# Mutating a minibinder against invasion protein IalB

The target is invasion protein IalB from Devosiaceae.

Target sequence: MNLRTALFAAASLALSGAAHGQEAPASTLPGGASLVTETHGDWTVTCTTPASGKQCAFSQALADSQSGQRVLMLELTPPQDGTLAGMLVGPFGLNFANGLALAVDGEGLGAPLPFLTCIPTGCLVPLSFDSAQLDQLKAGATLTATGIGADTQQPVPISVSLTGFTRALERTAELAQ

Starting binder sequence: QNKKYRVEFLDDELNGEELFKLRVFFIQMIAKYRKMESEGETSDENLKDFAKEFIEIYDEDFG

Modelled complex:
Amino acid sequence: MNLRTALFAAASLALSGAAHGQEAPASTLPGGASLVTETHGDWTVTCTTPASGKQCAFSQALADSQSGQRVLMLELTPPQDGTLAGMLVGPFGLNFANGLALAVDGEGLGAPLPFLTCIPTGCLVPLSFDSAQLDQLKAGATLTATGIGADTQQPVPISVSLTGFTRALERTAELAQ
Amino acid sequence: QNKKYRVEFLDDELNGEELFKLRVFFIQMIAKYRKMESEGETSDENLKDFAKEFIEIYDEDFG
């Protein structure tokens, strides 16, 4: 039985019983940690407990294999009502007018997305996936983000592994509870 | 298989602390964007205001 009151606080109901209802604050992590980082396939789950409350996300950062330079970063937050929100940080030098096209295993994932702005680490694209698009991501192997190079006017596809995506998503949601 | 890109992990010899701070900043801004969407406030004007706020906070925290 969960002891839930609007205030939760005051009544020190000492429930001496067989099973303890554990009333951990929603802002705690396992073992009282202030930071959790877990890797699931190619995705990293990160949770922190700042004063504003617990924050969790799962992410992937990609670098060019030869140069080592970061070319893309994805940050995704816990799903809410079957939807998924996030931010993609893409490389500089893409033509903003064309937006950023996403596909899972070659199948389009909505319309091309607009760029929001650029910061020193790259150019930002807000992400918002409905439940059907989230299902497409969970079932897929590769998410491809394709922009158009501003100088070359050619497609610039960047492939993001979905290996471990579903497990990272589920773990992020679990930890954010 | 030829991999053009490789996954970069948080504990890379590069500035892992800097990457971590950026992720935390993004979590906060994504939450704000999600709230705007849920309230139907994604007009061009509202998105421009959001982008301005994004840059202002970024400059304060990382500038």

All structures and binding effects described here are computed, and none has been measured.

## Step 1

What happens when the starting binder takes F to H at position 9, I to R at position 27 and I to Y at position 55?

The variant scores level with the start, which remains the reference. H9 only grazes target T39, R27 keeps target Q55 but loses A57, and Y55 rests on target P120 instead of T117. The binder also shifts on the target, so the individual effects are hard to separate.

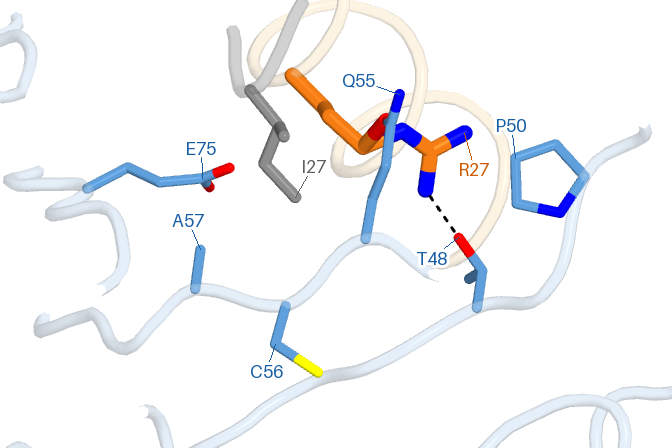
I to R at position 27 near target Q55 and A57, with the old side chain gray, the new one orange and target residues blue. In every panel, a dashed line is a polar contact in that particular model; the text goes by what most predictions agree on, which may be fewer bonds.

## Step 2

How does F to R at position 9 fare alone?

It outperforms the start in silico and becomes the reference. In this binder loop, F9 lay against target T39. R9 instead forms a salt bridge with target D42 and a hydrogen bond to the G41 backbone. Pairing a positive side chain with an acidic neighbor plausibly explains the gain.

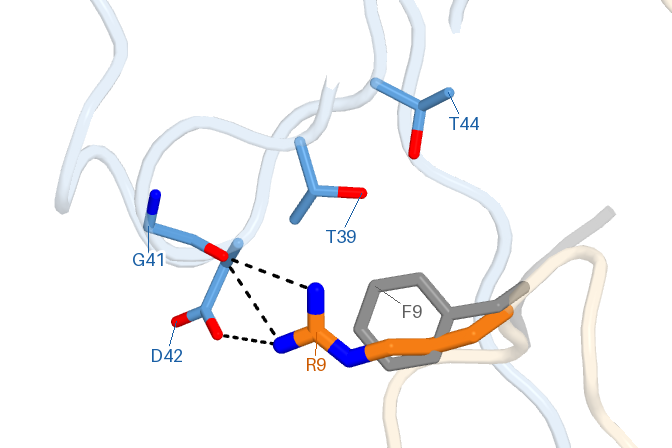
F to R at position 9, beside target T39, G41 and D42.

## Step 3

What follows from V to S at position 7, Q to E at position 28, R to Q at position 34 and Y to F at position 58?

The predicted effect is strongly negative, and the reference stays. In the binder's strand, S7 gives up valine's packing against target D42, Q60 and L62. Q34 loses hydrogen bonds to target T77, P78 and Q80, F58 loses one to target T121, and position 28 remains peripheral. The binder's R9 salt bridge also disappears. No single loss can be assigned the blame.

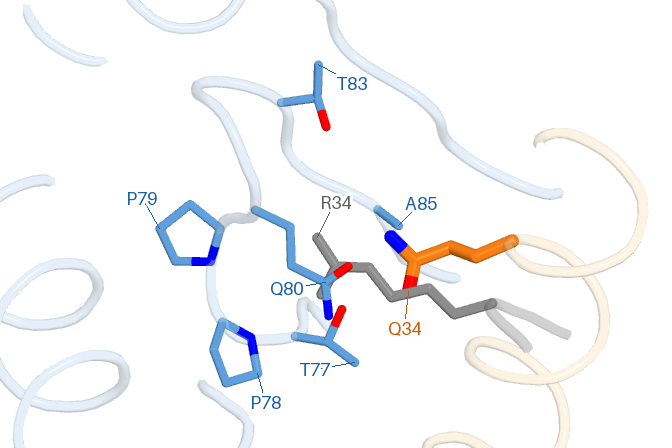
R to Q at position 34, with target T77, P78, Q80 and A85.

## Step 4

Does I to V at position 55 make a difference?

Yes, the variant is expected to be a weaker binder and is set aside. I55, in the binder's second helix, sits against target T117. Valine is one carbon smaller and scarcely reaches it, which probably accounts for the decline.

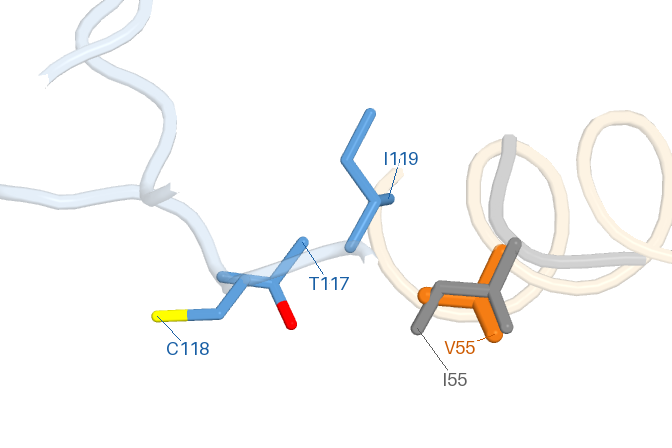
I to V at position 55, facing target T117, C118 and I119.

## Step 5

What comes of combining E to I at position 8, R to F at position 9, F to M at position 20 and I to V at position 55?

The combination scores above the reference and replaces it. I8 keeps the backbone hydrogen bond with target A61 and exchanges a salt bridge to target R70 for packing against it. F9 returns to target T39, M20 meets target T48 rather than L35, and V55 makes only faint contact.

Phenylalanine at 9 and valine at 55 were each less favored in single comparisons. The benefit may therefore come from I8 or M20, though neither is isolated.

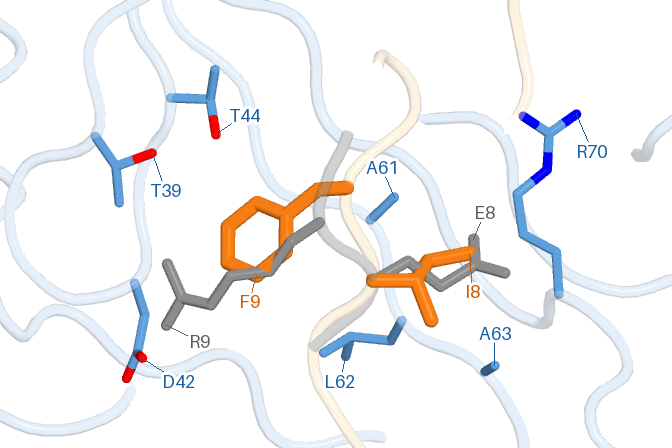
E to I at position 8 and R to F at position 9, near target T39, D42, A61 and R70.

## Step 6

What is the effect of F to A at position 54?

This mutation is predicted to destabilize the complex and is not kept. From the second helix, the F54 ring covers target I119 and L124. Alanine reaches neither and only brushes target L116, suggesting that this hydrophobic patch benefits from a bulky partner.

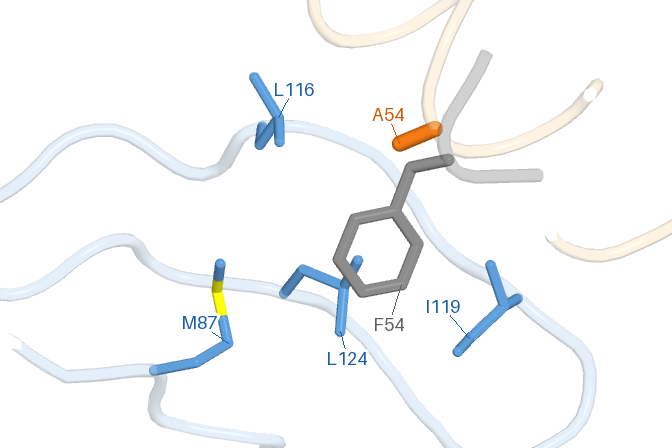
F to A at position 54, with target M87, L116, I119 and L124.

## Step 7

How does the design respond to I to V at position 30?

It scores far below the reference, so isoleucine stays. I30 projects from the first helix onto target E75, T77, A85, G86 and M87. Valine retains these contacts except E75, while binder L19, V24 and I27 lose contacts along the same helix. A close fit seems important here, although the small local change hardly explains so large a drop.

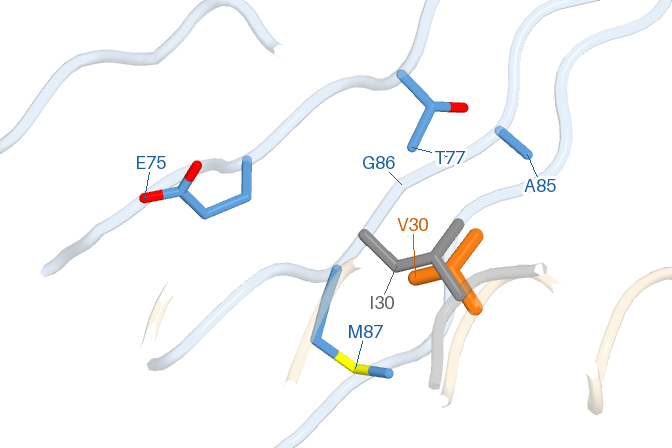
I to V at position 30, among target E75, T77, A85, G86 and M87.

## Step 8

What results from K to N at position 4, R to V at position 6, L to S at position 19 and R to Q at position 23?

The variant underperforms in silico and is dropped. N4 and V6 preserve backbone hydrogen bonds with target S65 and A63, but V6 no longer leans on S65. In the first helix, S19 lets go of target T46, and Q23 loses the hydrogen bond to target S59 and the salt bridge to E75. Any of these losses could contribute.

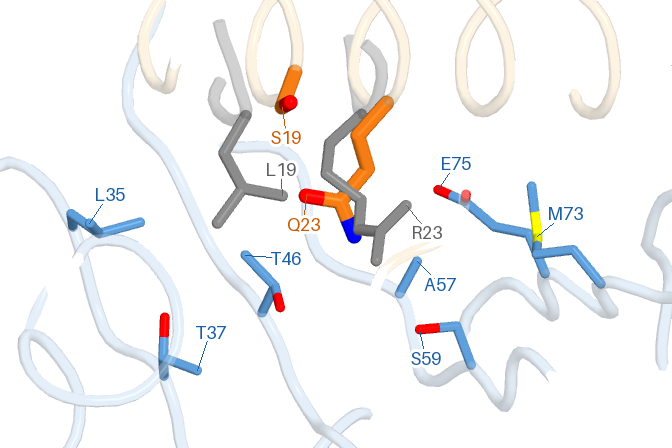
R to Q at position 23 and L to S at position 19, near target T46, S59 and E75.

## Step 9

Where does the design stand after F to I at position 26, I to T at position 30, L to F at position 47 and Y to L at position 58?

It is expected to be a much weaker binder, and the reference holds. I26 loses target M73 and V89, T30 loses target E75 and M87, and L58 loses target P120. F47 gains packing against target P114, F115, L116 and P126, evidently without making up the difference. Given step 7, the smaller, more polar residue at 30 is a likely contributor.

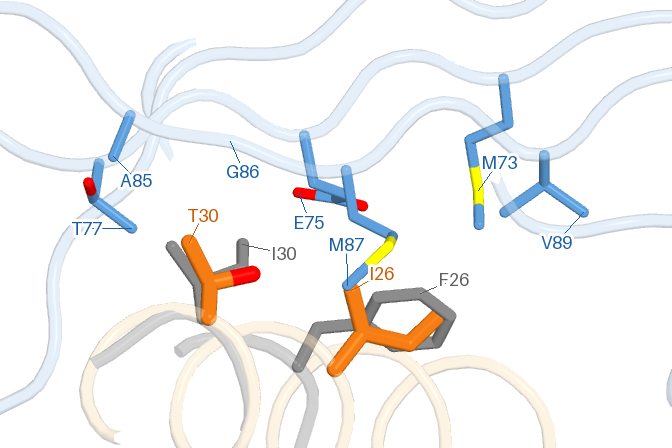
I to T at position 30 and F to I at position 26, over target M73, E75, M87 and V89.

## Step 10

What do R to A at position 23, E to L at position 37 and F to Y at position 50 do together?

They are predicted to stabilize the complex, and all three enter the reference. A23 gives up the salt bridge to target E75 and the hydrogen bond to S59, and L37 loses a hydrogen bond to target S128. Y50 keeps target L116 and adds M87, while binder L10 settles against target T37 and T44.

The lost polar bonds do not explain a gain. Perhaps better packing outweighs them, or a large charged residue is costly to bury at 23, but the mutations are not tested separately.

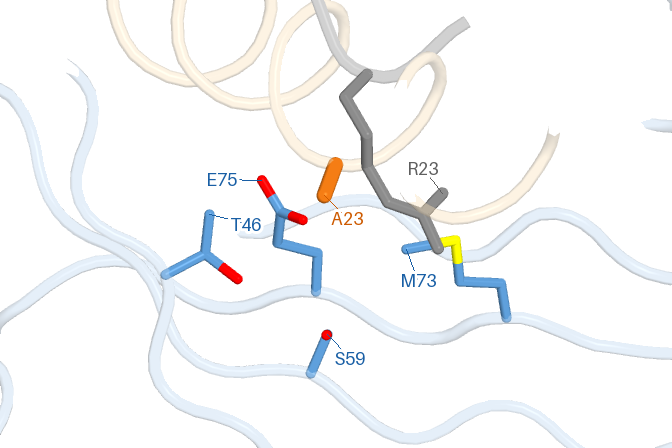
R to A at position 23, with target T46, S59, M73 and E75.

## Step 11

How do L to P at position 10, L to D at position 14 and A to R at position 23 affect the prediction?

The predicted effect is negative, leaving the reference in place. In the loop before the first helix, P10 loses target T37 and D14 comes away from target G68 and Q69. Binder N15 also loses its hydrogen bonds to the target backbone. R23 regains its bond to target S59, but the loosened loop, the returning arginine or both may carry a cost.

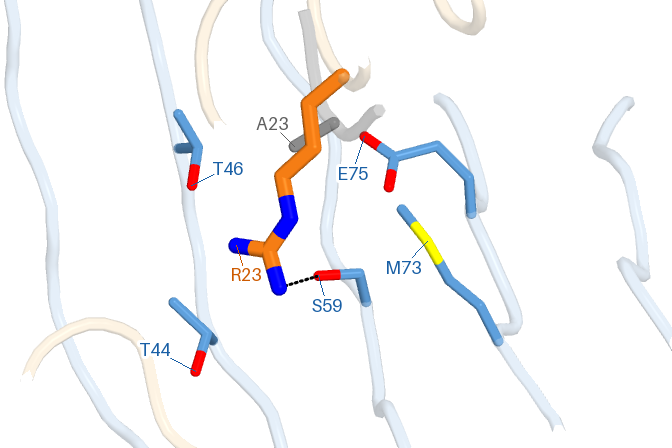
A to R at position 23, facing target S59, M73 and E75.

## Step 12

What about R to S at position 6, V to L at position 7, V to W at position 24 and I to T at position 30?

This set underperforms by a wide margin in silico and is discarded. S6 and L7 largely preserve the strand's contacts, and W24 lies on target P50 and Q55 instead of L29 and P30. T30 again loses target E75 and M87. Position 30 is the leading suspect because even valine was costly there, though the other mutations may add to the decline.

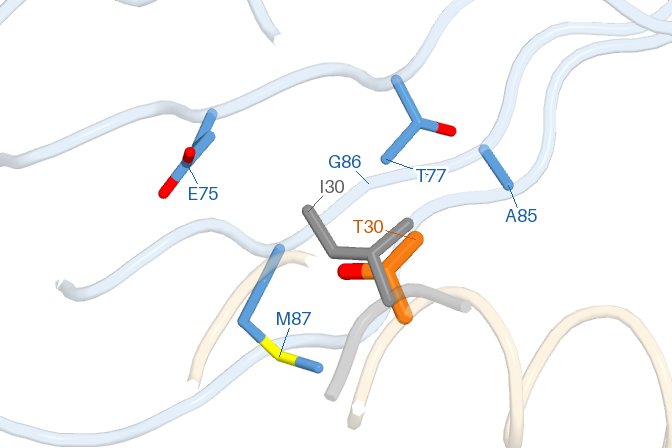
I to T at position 30, amid target E75, T77, A85, G86 and M87.

## Step 13

Does L to Q at position 14 change the outcome?

No appreciable change is predicted, and L14 is retained. Leucine rests against target G68 and Q69, whereas glutamine touches G68 and hydrogen bonds to the backbone of target S67 and G68. Polar bonding apparently substitutes for some packing at this loop.

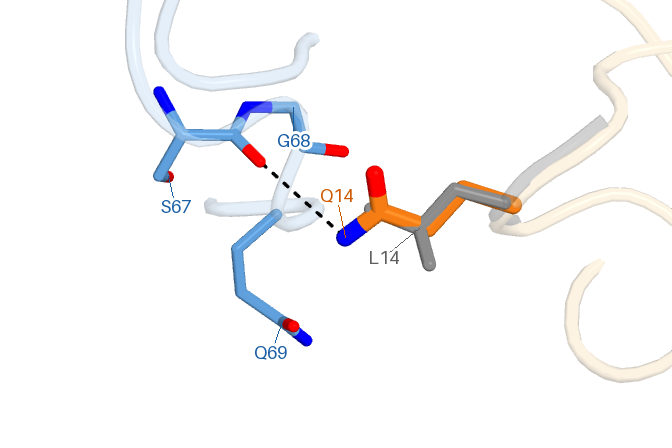
L to Q at position 14, beside target S67, G68 and Q69.

## Step 14

How does a variant with F to P at position 9, M to F at position 20, A to R at position 23 and Y to F at position 33 compare?

It scores below the reference and is not adopted. P9 loses the ring's packing against target T39 and D42, F20 moves from target L35 to T48, and F33 keeps target P126. R23 restores the salt bridge to target E75, yet binder L10, L14 and N15 lose contacts. As in step 11, a loop proline and R23 arrive together, so their effects remain entangled.

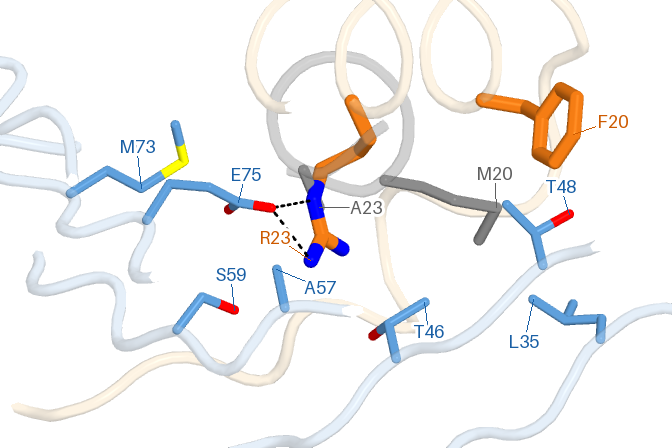
A to R at position 23 and M to F at position 20, near target L35, T46, T48 and E75.

## Step 15

What happens with K to L at position 3, K to A at position 4, K to T at position 21 and L to V at position 47?

Weaker binding is predicted, so the reference is unchanged. Positions 21 and 47 have little contact before or after. L3 and A4 lose backbone hydrogen bonds to target S65, and L3 meets target T152 instead. The binder repositions, with Y5 leaving target V71 and I158 and R6 unpairing from target A63. The disturbed strand pairing probably outweighs a new backbone bond between binder L10 and target R70.

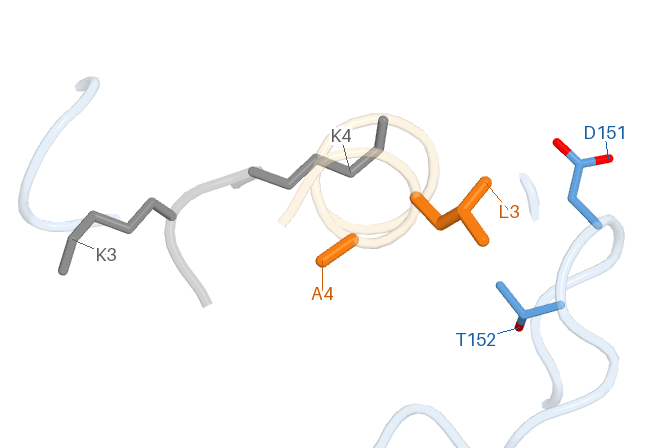
K to L at position 3 and K to A at position 4 near target D151 and T152, with the old binder laid onto the new pose.

## Step 16

What is the result of R to S at position 6, I to V at position 8 and L to V at position 22?

The variant performs on a par with the reference in silico and does not replace it. S6 and V8 maintain backbone pairing with target A63 and A61, and S6 adds a hydrogen bond to target S65. V8 loses target L62, and V22 loses target M73. These losses seem either minor or offset by new contacts.

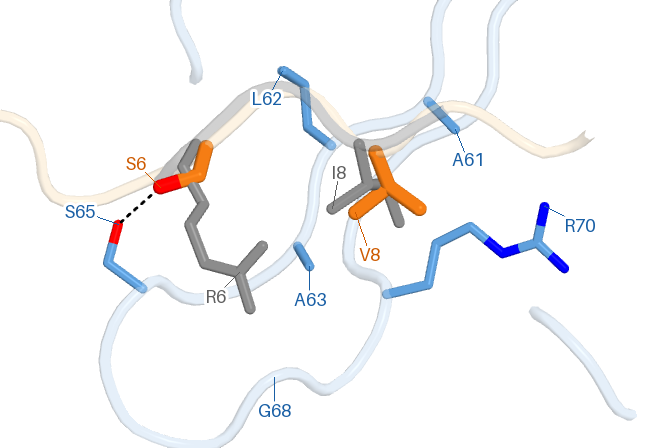
I to V at position 8 and R to S at position 6, along target A61, L62, A63 and S65.

## Step 17

How do V to P at position 7, Y to F at position 33 and R to Q at position 34 fare?

Their predicted effect is about neutral, and the reference stays. P7 still touches target D42 and L62, and F33 still covers target P126. Q34 replaces hydrogen bonds to target T77, P78 and T83 with one to Q80, while keeping its packing. This suggests that Q34 alone does not explain the large drop in step 3.

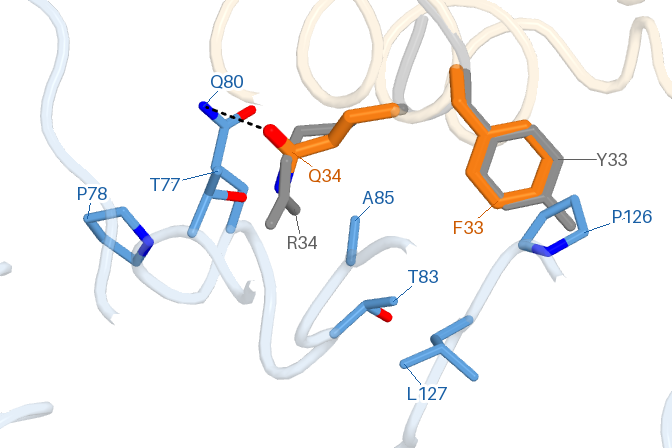
R to Q at position 34 and Y to F at position 33, with target T77, Q80, A85 and P126.

## Step 18

What does R to K at position 34 do?

It scores about the same as the reference, which keeps arginine. Lysine preserves the hydrogen bond to the target P78 backbone and the packing against target Q80 and A85. The lost bonds to target T77 and T83 thus appear dispensable.

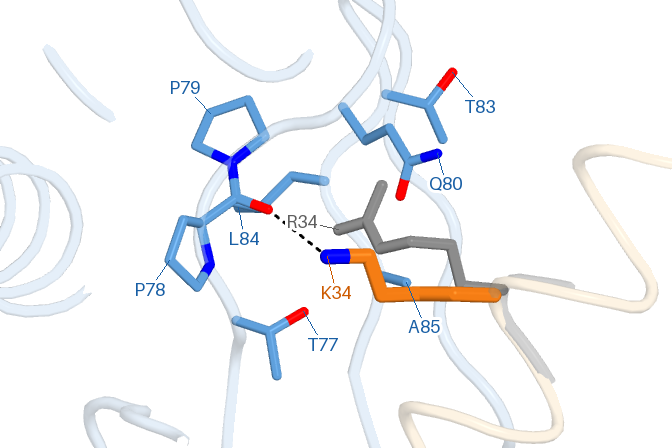
R to K at position 34, near target T77, P78, Q80, T83 and A85.

## The best design and what the predictions favor

The best design comes from step 10 and scores far above the start, with a confidently predicted interface. It differs from the start by carrying I8, M20, A23, L37, Y50 and V55.

Final sequence: QNKKYRVIFLDDELNGEELMKLAVFFIQMIAKYRKMLSEGETSDENLKDYAKEFVEIYDEDFG

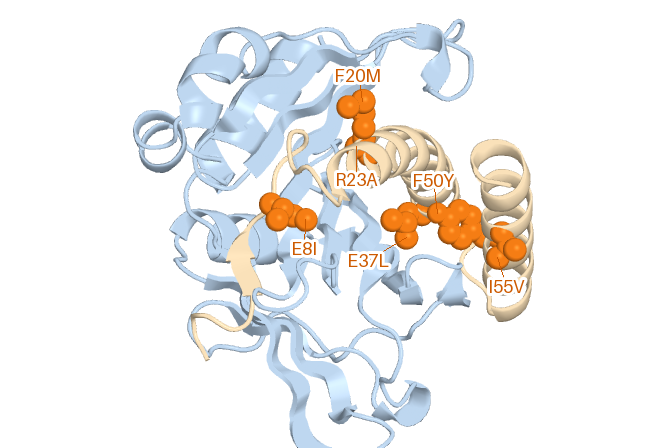
The final complex, with the target pale blue, the binder pale orange and side chains that differ from the start as orange spheres.

The predictions favor closely fitting hydrophobic side chains on both helices. The clearest cases are isoleucine at binder position 30, against target E75, T77 and A85 to M87, and a large ring at 54, over target I119 and L124. Binder F26, Y50 and Y58 extend this surface, though their support comes from combined mutations. At 55, isoleucine beats valine when compared alone.

They also favor keeping binder residues 4 to 8 paired with the target backbone from A61 to S65, with the following loop in contact. At binder position 9, arginine beats phenylalanine in the isolated comparison, although the best design has phenylalanine. Position 14 accepts leucine or glutamine, 34 accepts long polar side chains, and 23 can be small, with no salt bridge.

Above all, the predictions argue against smaller or more polar residues at 30, and against removing the ring at 54. With less certainty, they disfavor proline at 9 or 10 and mutations near the binder's N terminus that displace its strand.